# A nanobody against a Desulfovibrionaceae 8-oxo-dGTP diphosphatase

The surface that this nanobody covered on 8-oxo-dGTP diphosphatase consisted largely of loops, bordered by strand and helix. CDR2 and its neighbours lay over a mostly nonpolar stretch near the target's C-terminus, while CDR3 reached across to a separate loop and nearby strands. All structures and binding outcomes here were computed, and none was measured in an experiment.

Target sequence: MRVVPVVAGILWRGDRFLAVCRPEGKPRAGAWEFPGGKVEPGETPEEALARELGEELGVRPLTASLWREVRHDYPELSVALRFYHVTRFEGEPFPHEGHGLAWMTRTEALALPFLEADLELVADLPDRP

Starting nanobody: EVQLVESGGGLVQAGGSLRLSCAASGFTISDYSTYWYRQAPGKEREWVAAIYSSGLINYADSVKGRFTISRDNSKNTVYLQMNSLKPEDTAVYYCNVRRELNPWNATSYWGQGTQVTVSS

Predicted complex (target, then binder):
Amino acid sequence: MRVVPVVAGILWRGDRFLAVCRPEGKPRAGAWEFPGGKVEPGETPEEALARELGEELGVRPLTASLWREVRHDYPELSVALRFYHVTRFEGEPFPHEGHGLAWMTRTEALALPFLEADLELVADLPDRP
Amino acid sequence: EVQLVESGGGLVQAGGSLRLSCAASGFTISDYSTYWYRQAPGKEREWVAAIYSSGLINYADSVKGRFTISRDNSKNTVYLQMNSLKPEDTAVYYCNVRRELNPWNATSYWGQGTQVTVSS
């Protein structure tokens, strides 16, 4: 089965990180996730991370470190997910693609409906980067 | 035909219990993650509880310890047992099922809702 490379950024501001909520239907019933997307042909994962964060949030990552690689199997394809701690960035996050945004602690995130693929990562997050 | 139908709502005294059902037809509910939401008049809809297709379970802080979500695959139904009900639990309760097909697309169905009224 083909495996699609995907990157995600965990943007930190103190002990809070940024999560986004998928814009599925109304009312605001959606899953929470980390911002990111597919690595395009010819990109490194780090280039894809910068591009995706720029497109979704209007921010440029300055300090990013790979934290976790996971594999997740969906009905239509499998993904290889790379999660980066982003501890320094330029710009103020704005929902350029219509997602809800929230800065939250790990404890707050544990009480939210994250995407199934992200659940174990939320549980394993440190309290600080 | 695909249907998702909530039932079990009603009027109950504070401190009482209700059990809501979310019954699926036309699809297998265990292939989906099931979410309960509620909406009180004049307020935004809020998430209450989830049981994921994997069987993992999560609750909003406001209901943790009082509400229990469960799935009975033989009846193709998800339940929400609501104990120690408070007037602030008064709302229309909706179930939503979602199956992520890939990171960018999902199949989702909503029920029509069932009214829960908790009198003081």

Residues are numbered sequentially along each chain, not by an antibody scheme. Every mutation was made in the nanobody and compared with the parent, meaning the best design up to that point.

## CDR2 and the target's L110–L119 stretch

N58V replaced an asparagine that hydrogen-bonded to the backbone of target L110 and L112. The predicted outcome, relative to the starting design, was a gain. Valine gave up those bonds and rested against target A111, suggesting that nonpolar contact suited this spot better than polar bonds that compete with water. N58V was carried forward.

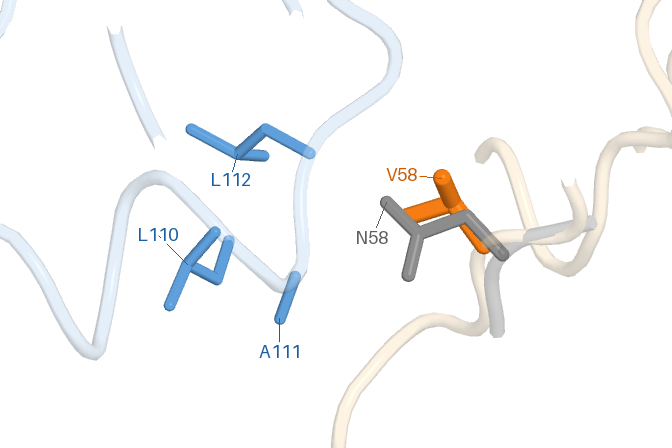
N58V beside target L110, A111 and L112, with the old side chain gray, the new one orange and target residues blue. These views use one predicted model apiece and draw its polar contacts as dashes; some don't hold up in repeat predictions, and the text doesn't count them.

Y52H changed a tyrosine that hydrogen-bonded to the target's F114 backbone and lay against E116 and L119. Predicted affinity fell sharply. The variant could not be placed reliably on the target, perhaps because histidine is too short to make the same bond while covering L119.

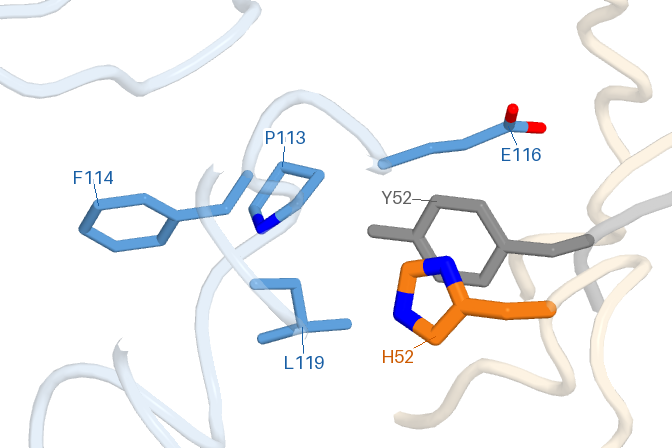
Y52H with target P113, F114, E116 and L119.

Y52D put a carboxylate in place of the same tyrosine. This variant was predicted to be far looser than the parent. Its placement was also uncertain; aspartate removed the ring and would probably have brought a negative charge close to target E116.

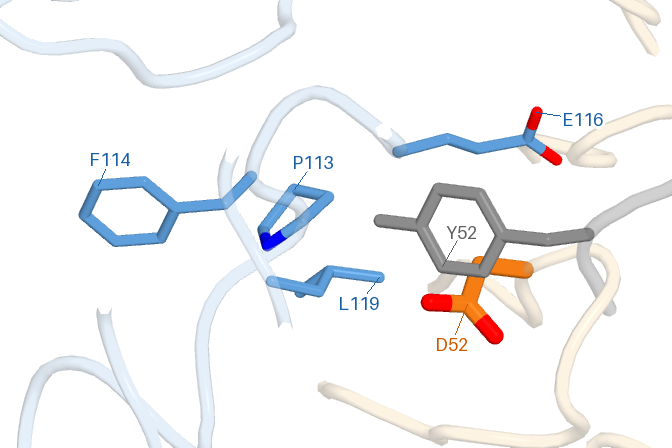
Y52D with target P113, F114, E116 and L119.

## CDR3 and the target's loops and strands

L101I altered a leucine that touched target E76 and shared a backbone-to-backbone hydrogen bond with it. The computed result was a loss against the parent. Isoleucine only grazed target Y74 and P75, and the bond was gone. Branching so close to the main chain may have disturbed the backbone pairing.

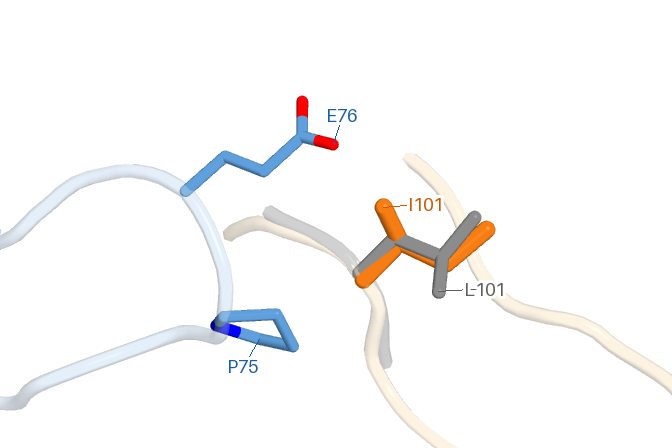
L101I with target P75 and E76.

W104A trimmed a tryptophan that leaned on target K38. Predicted affinity dropped steeply, and no dependable binding arrangement emerged. A methyl group presumably could not replace the broad surface that an indole offers a lysine side chain.

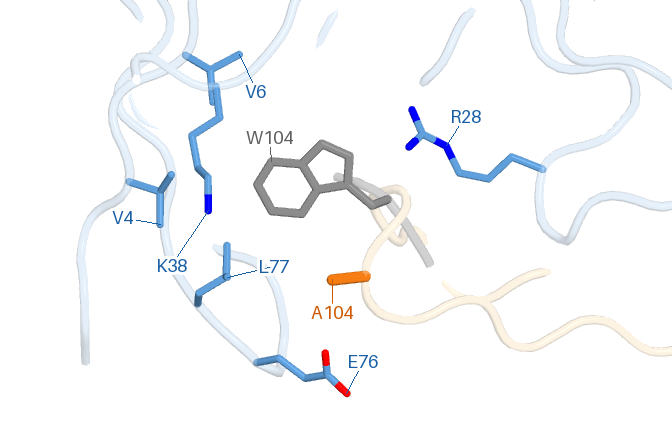
W104A laid onto the parent's pose, with target V4, V6, R28, K38, E76 and L77.

A106K lengthened an alanine that sat against target R28. Modelled binding was much weaker than the parent's. The lysine formed a salt bridge with target E33 but pressed against the like-charged R22, and the nanobody shifted. Binder S33, Y35 and Y37 gained hydrogen bonds, while R98 lost its bond to the target's A29 backbone and E100 lost its salt bridge with R28. A long cation seemed poorly suited to this arginine-rich corner.

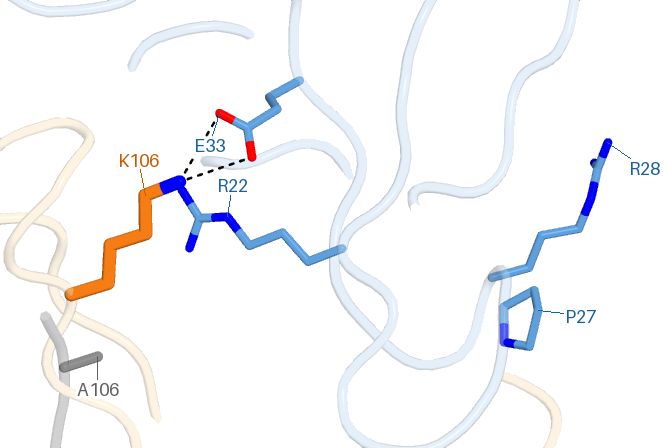
A106K with target R22, P27, R28 and E33.

## CDR2 at the target's F114 backbone

Y52F removed just the hydroxyl from the tyrosine that bonded to target F114 and contacted E116 and L119. The predicted outcome was a large loss, with no trustworthy pose. Because the ring remained, this pointed to the hydroxyl and its backbone bond as a key anchor.

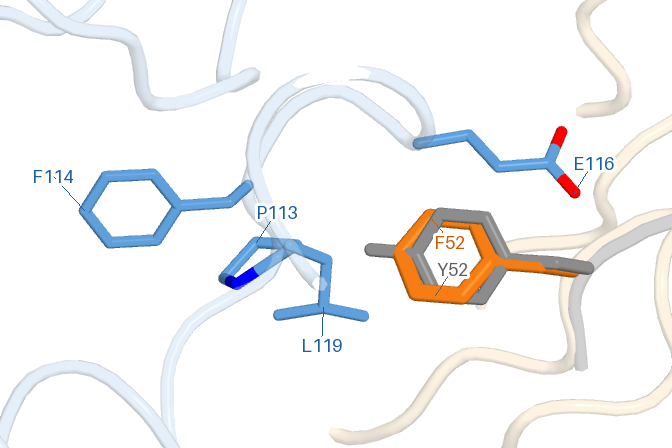
Y52F with target P113, F114, E116 and L119.

Y52T offered a hydroxyl on a short side chain at that position. Predicted affinity went far down, and the complex again had no well-defined arrangement. Together, the substitutions suggested that the site needed a hydrogen-bond donor held at tyrosine's full reach.

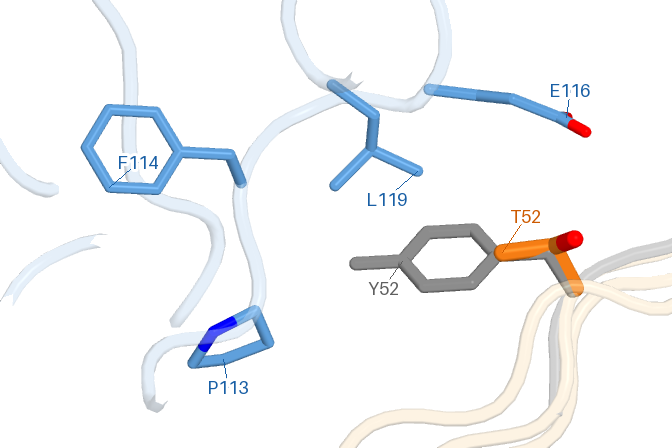
Y52T laid onto the parent's pose, with target P113, F114, E116 and L119.

## CDR3 at the target's E76

N102E replaced an asparagine that hydrogen-bonded to target E76 and touched L77. The variant was predicted to bind far more loosely. Glutamate kept the L77 contact but lost the bond, plausibly because it cannot donate to E76 and repels it. Binder E100 also lost its salt bridge with target R28, although binder Y52 gained contact with F114.

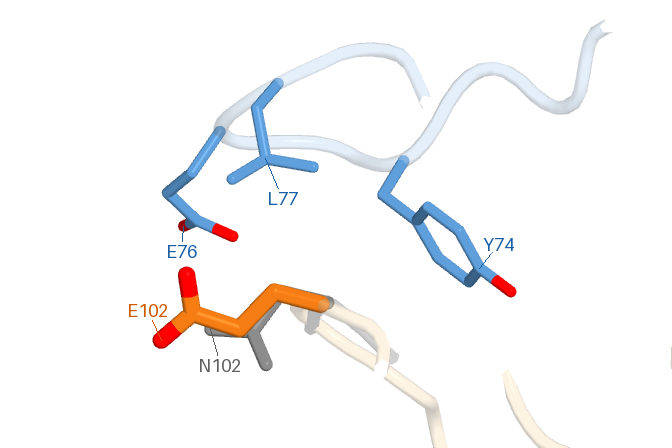
N102E with target Y74, E76 and L77.

## CDR1 at the target's P113

Y35W enlarged a tyrosine that rested on target P113. Compared with the parent, the computed outcome was a gain. Tryptophan kept that contact and also reached target G30 and A31, so its wider ring probably filled space between the two loops. The N58V/Y35W design became the parent.

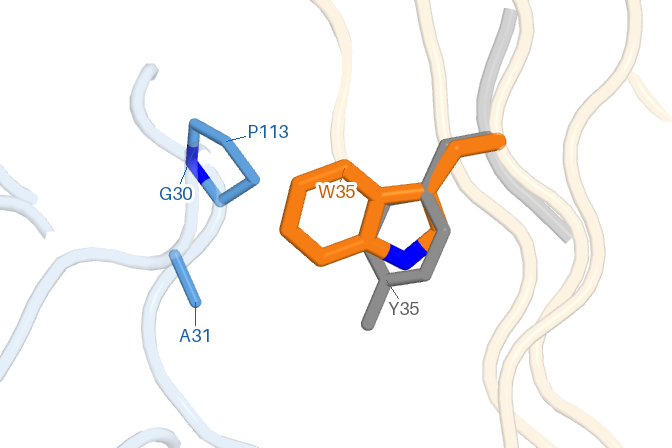
Y35W with target G30, A31 and P113.

## CDR2 and CDR3 around the target's E116, E76 and R28

S54R changed a serine that hydrogen-bonded to target E116 through both backbone and side chain. Predicted affinity stayed about level, and the serine was retained. Arginine preserved the backbone bond, lay along E116 and formed a salt bridge with it, which may only have repaid the lost serine bond and the cost of ordering a flexible side chain.

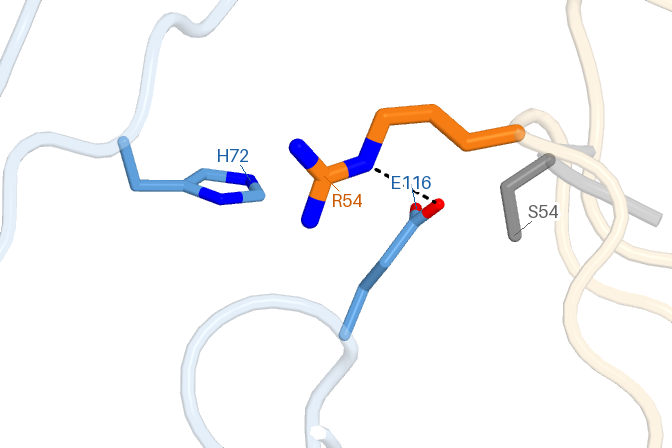
S54R with target H72 and E116.

L101F introduced a ring at the leucine whose backbone paired with target E76. Its modelled binding was essentially indistinguishable from the parent's, so leucine stayed. Phenylalanine kept the backbone bond and touched target P75 and E76, while binder W104 picked up V4. Taken with L101I, this suggested that the backbone pairing mattered more than added surface.

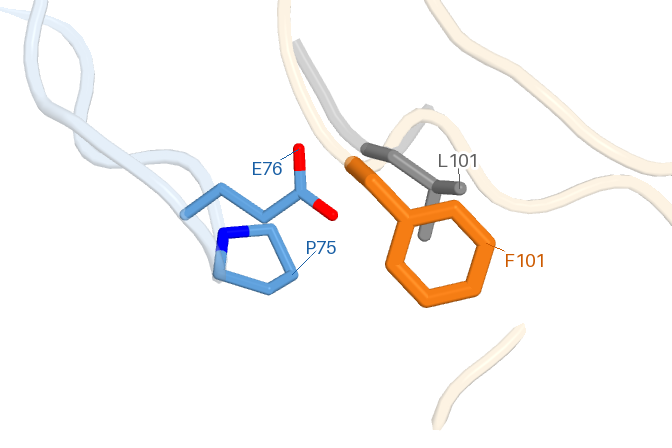
L101F with target P75 and E76.

E100S removed a carboxylate that formed a salt bridge with target R28, on a side chain contacting both R28 and Y74. The predicted outcome was a heavy loss. Serine retained only Y74. Binder W104 gained target V4, but P103 lost its backbone bond to R22 and A106 lost R28, so the charge pair probably helped seat the surrounding loop.

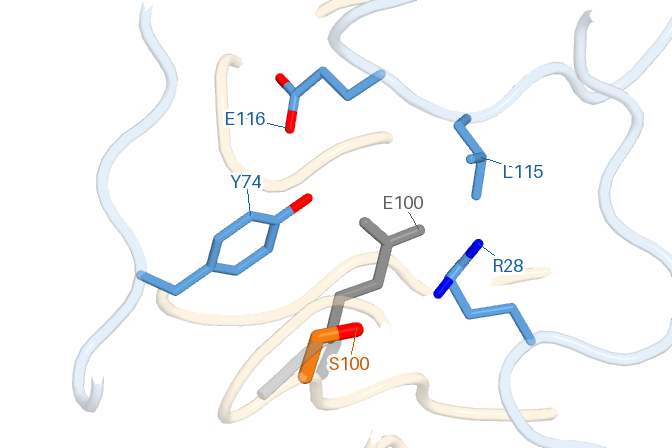
E100S with target R28, Y74, L115 and E116.

## The margins of CDR2 and CDR3

Y59S shortened a tyrosine that only brushed target A111. Predicted affinity was about unchanged, and the mutation was not kept. Serine made the same faint contact, consistent with the ring contributing little to the interface.

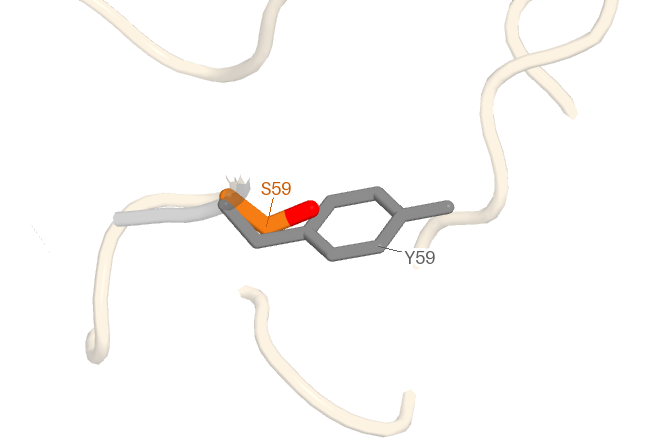
Y59S, with no target residue near enough to be drawn.

R99I replaced an arginine that only brushed target P75. The variant was predicted to be much looser than the parent. Isoleucine made no lasting contact and the nanobody shifted: binder S33 gained bonds to target E116, W35 traded G30 and A31 for L112, and W47 lost L112. The arginine's own contact did not explain so large an effect; it may have supported the shape of CDR3.

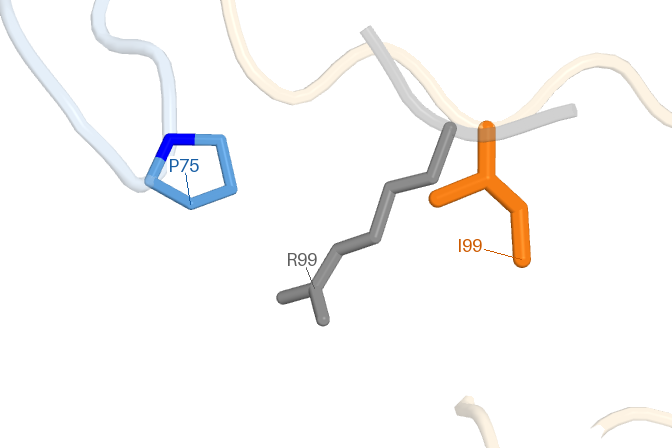
R99I with target P75.

## Polar contacts with the target's R28 and E116

E100D shortened the glutamate that touched target Y74 and paired with R28. The computed outcome was a wash, and glutamate stayed. Aspartate kept both contacts and the salt bridge. Set beside E100S, this implied that charge counted for more than exact length.

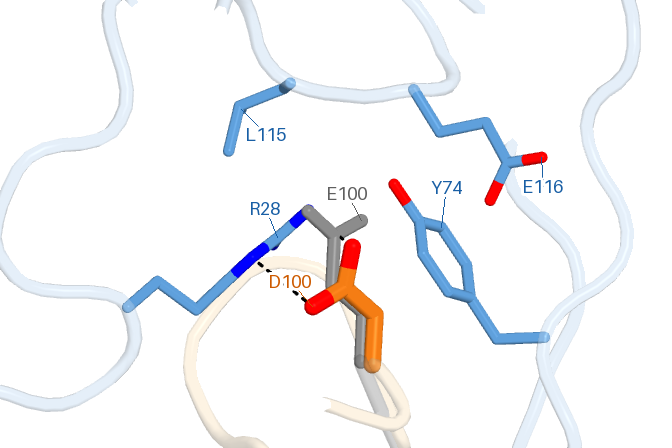
E100D with target R28, Y74, L115 and E116.

S53N replaced a serine that hydrogen-bonded to target E116. Predicted affinity held about steady, and the parent was retained. Asparagine made only glancing contact with E116, so this bond appeared dispensable, perhaps because binder S54 also held that glutamate.

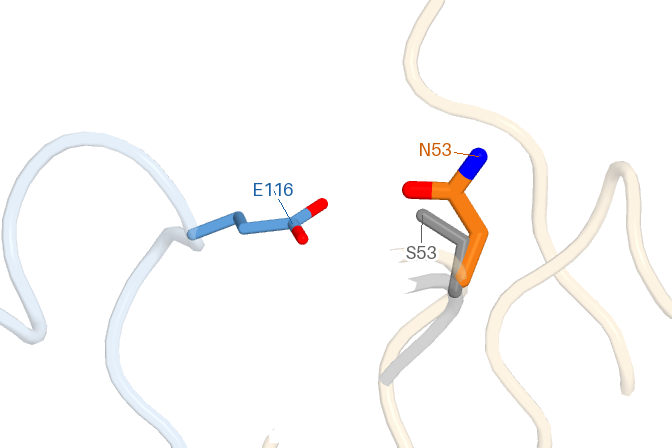
S53N with target E116.

## What the target wants from a binder

The best design was Y35W/N58V. It was predicted to bind far better than the starting nanobody, and its interface was modelled with confidence.

Final nanobody: EVQLVESGGGLVQAGGSLRLSCAASGFTISDYSTWWYRQAPGKEREWVAAIYSSGLIVYADSVKGRFTISRDNSKNTVYLQMNSLKPEDTAVYYCNVRRELNPWNATSYWGQGTQVTVSS

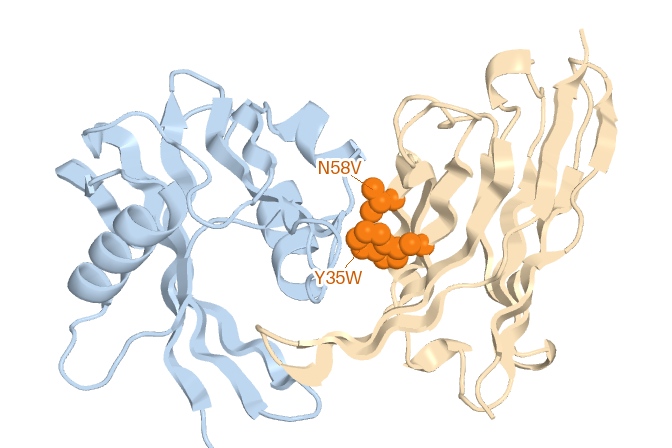
The final complex, with the target pale blue, the nanobody pale orange and the side chains at mutated positions 35 and 58 as orange spheres.

Along the target's L110–L119 stretch, the predictions favored nonpolar cover around a precise polar anchor. Binder V58 covered A111, W35 spanned P113, G30 and A31, and Y52 reached the F114 backbone and accepted none of the replacements tried. Binder W47 and L56 added contacts but were never varied.

In CDR3, the predictions favored an acid at position 100 for target R28, leucine or phenylalanine at 101 with the backbone paired to E76, a neutral donor such as asparagine at 102, and tryptophan at 104 against K38. They also favored keeping binder R99 despite its faint contact. Binder positions 53, 54 and 59 tolerated change without a predicted gain.

The changes to avoid, on these predictions, were losing the hydroxyl or reach of Y52, stripping the ring from W104, removing the charge at 100, branching near the backbone at 101, and placing like charges beside target E76 or R22.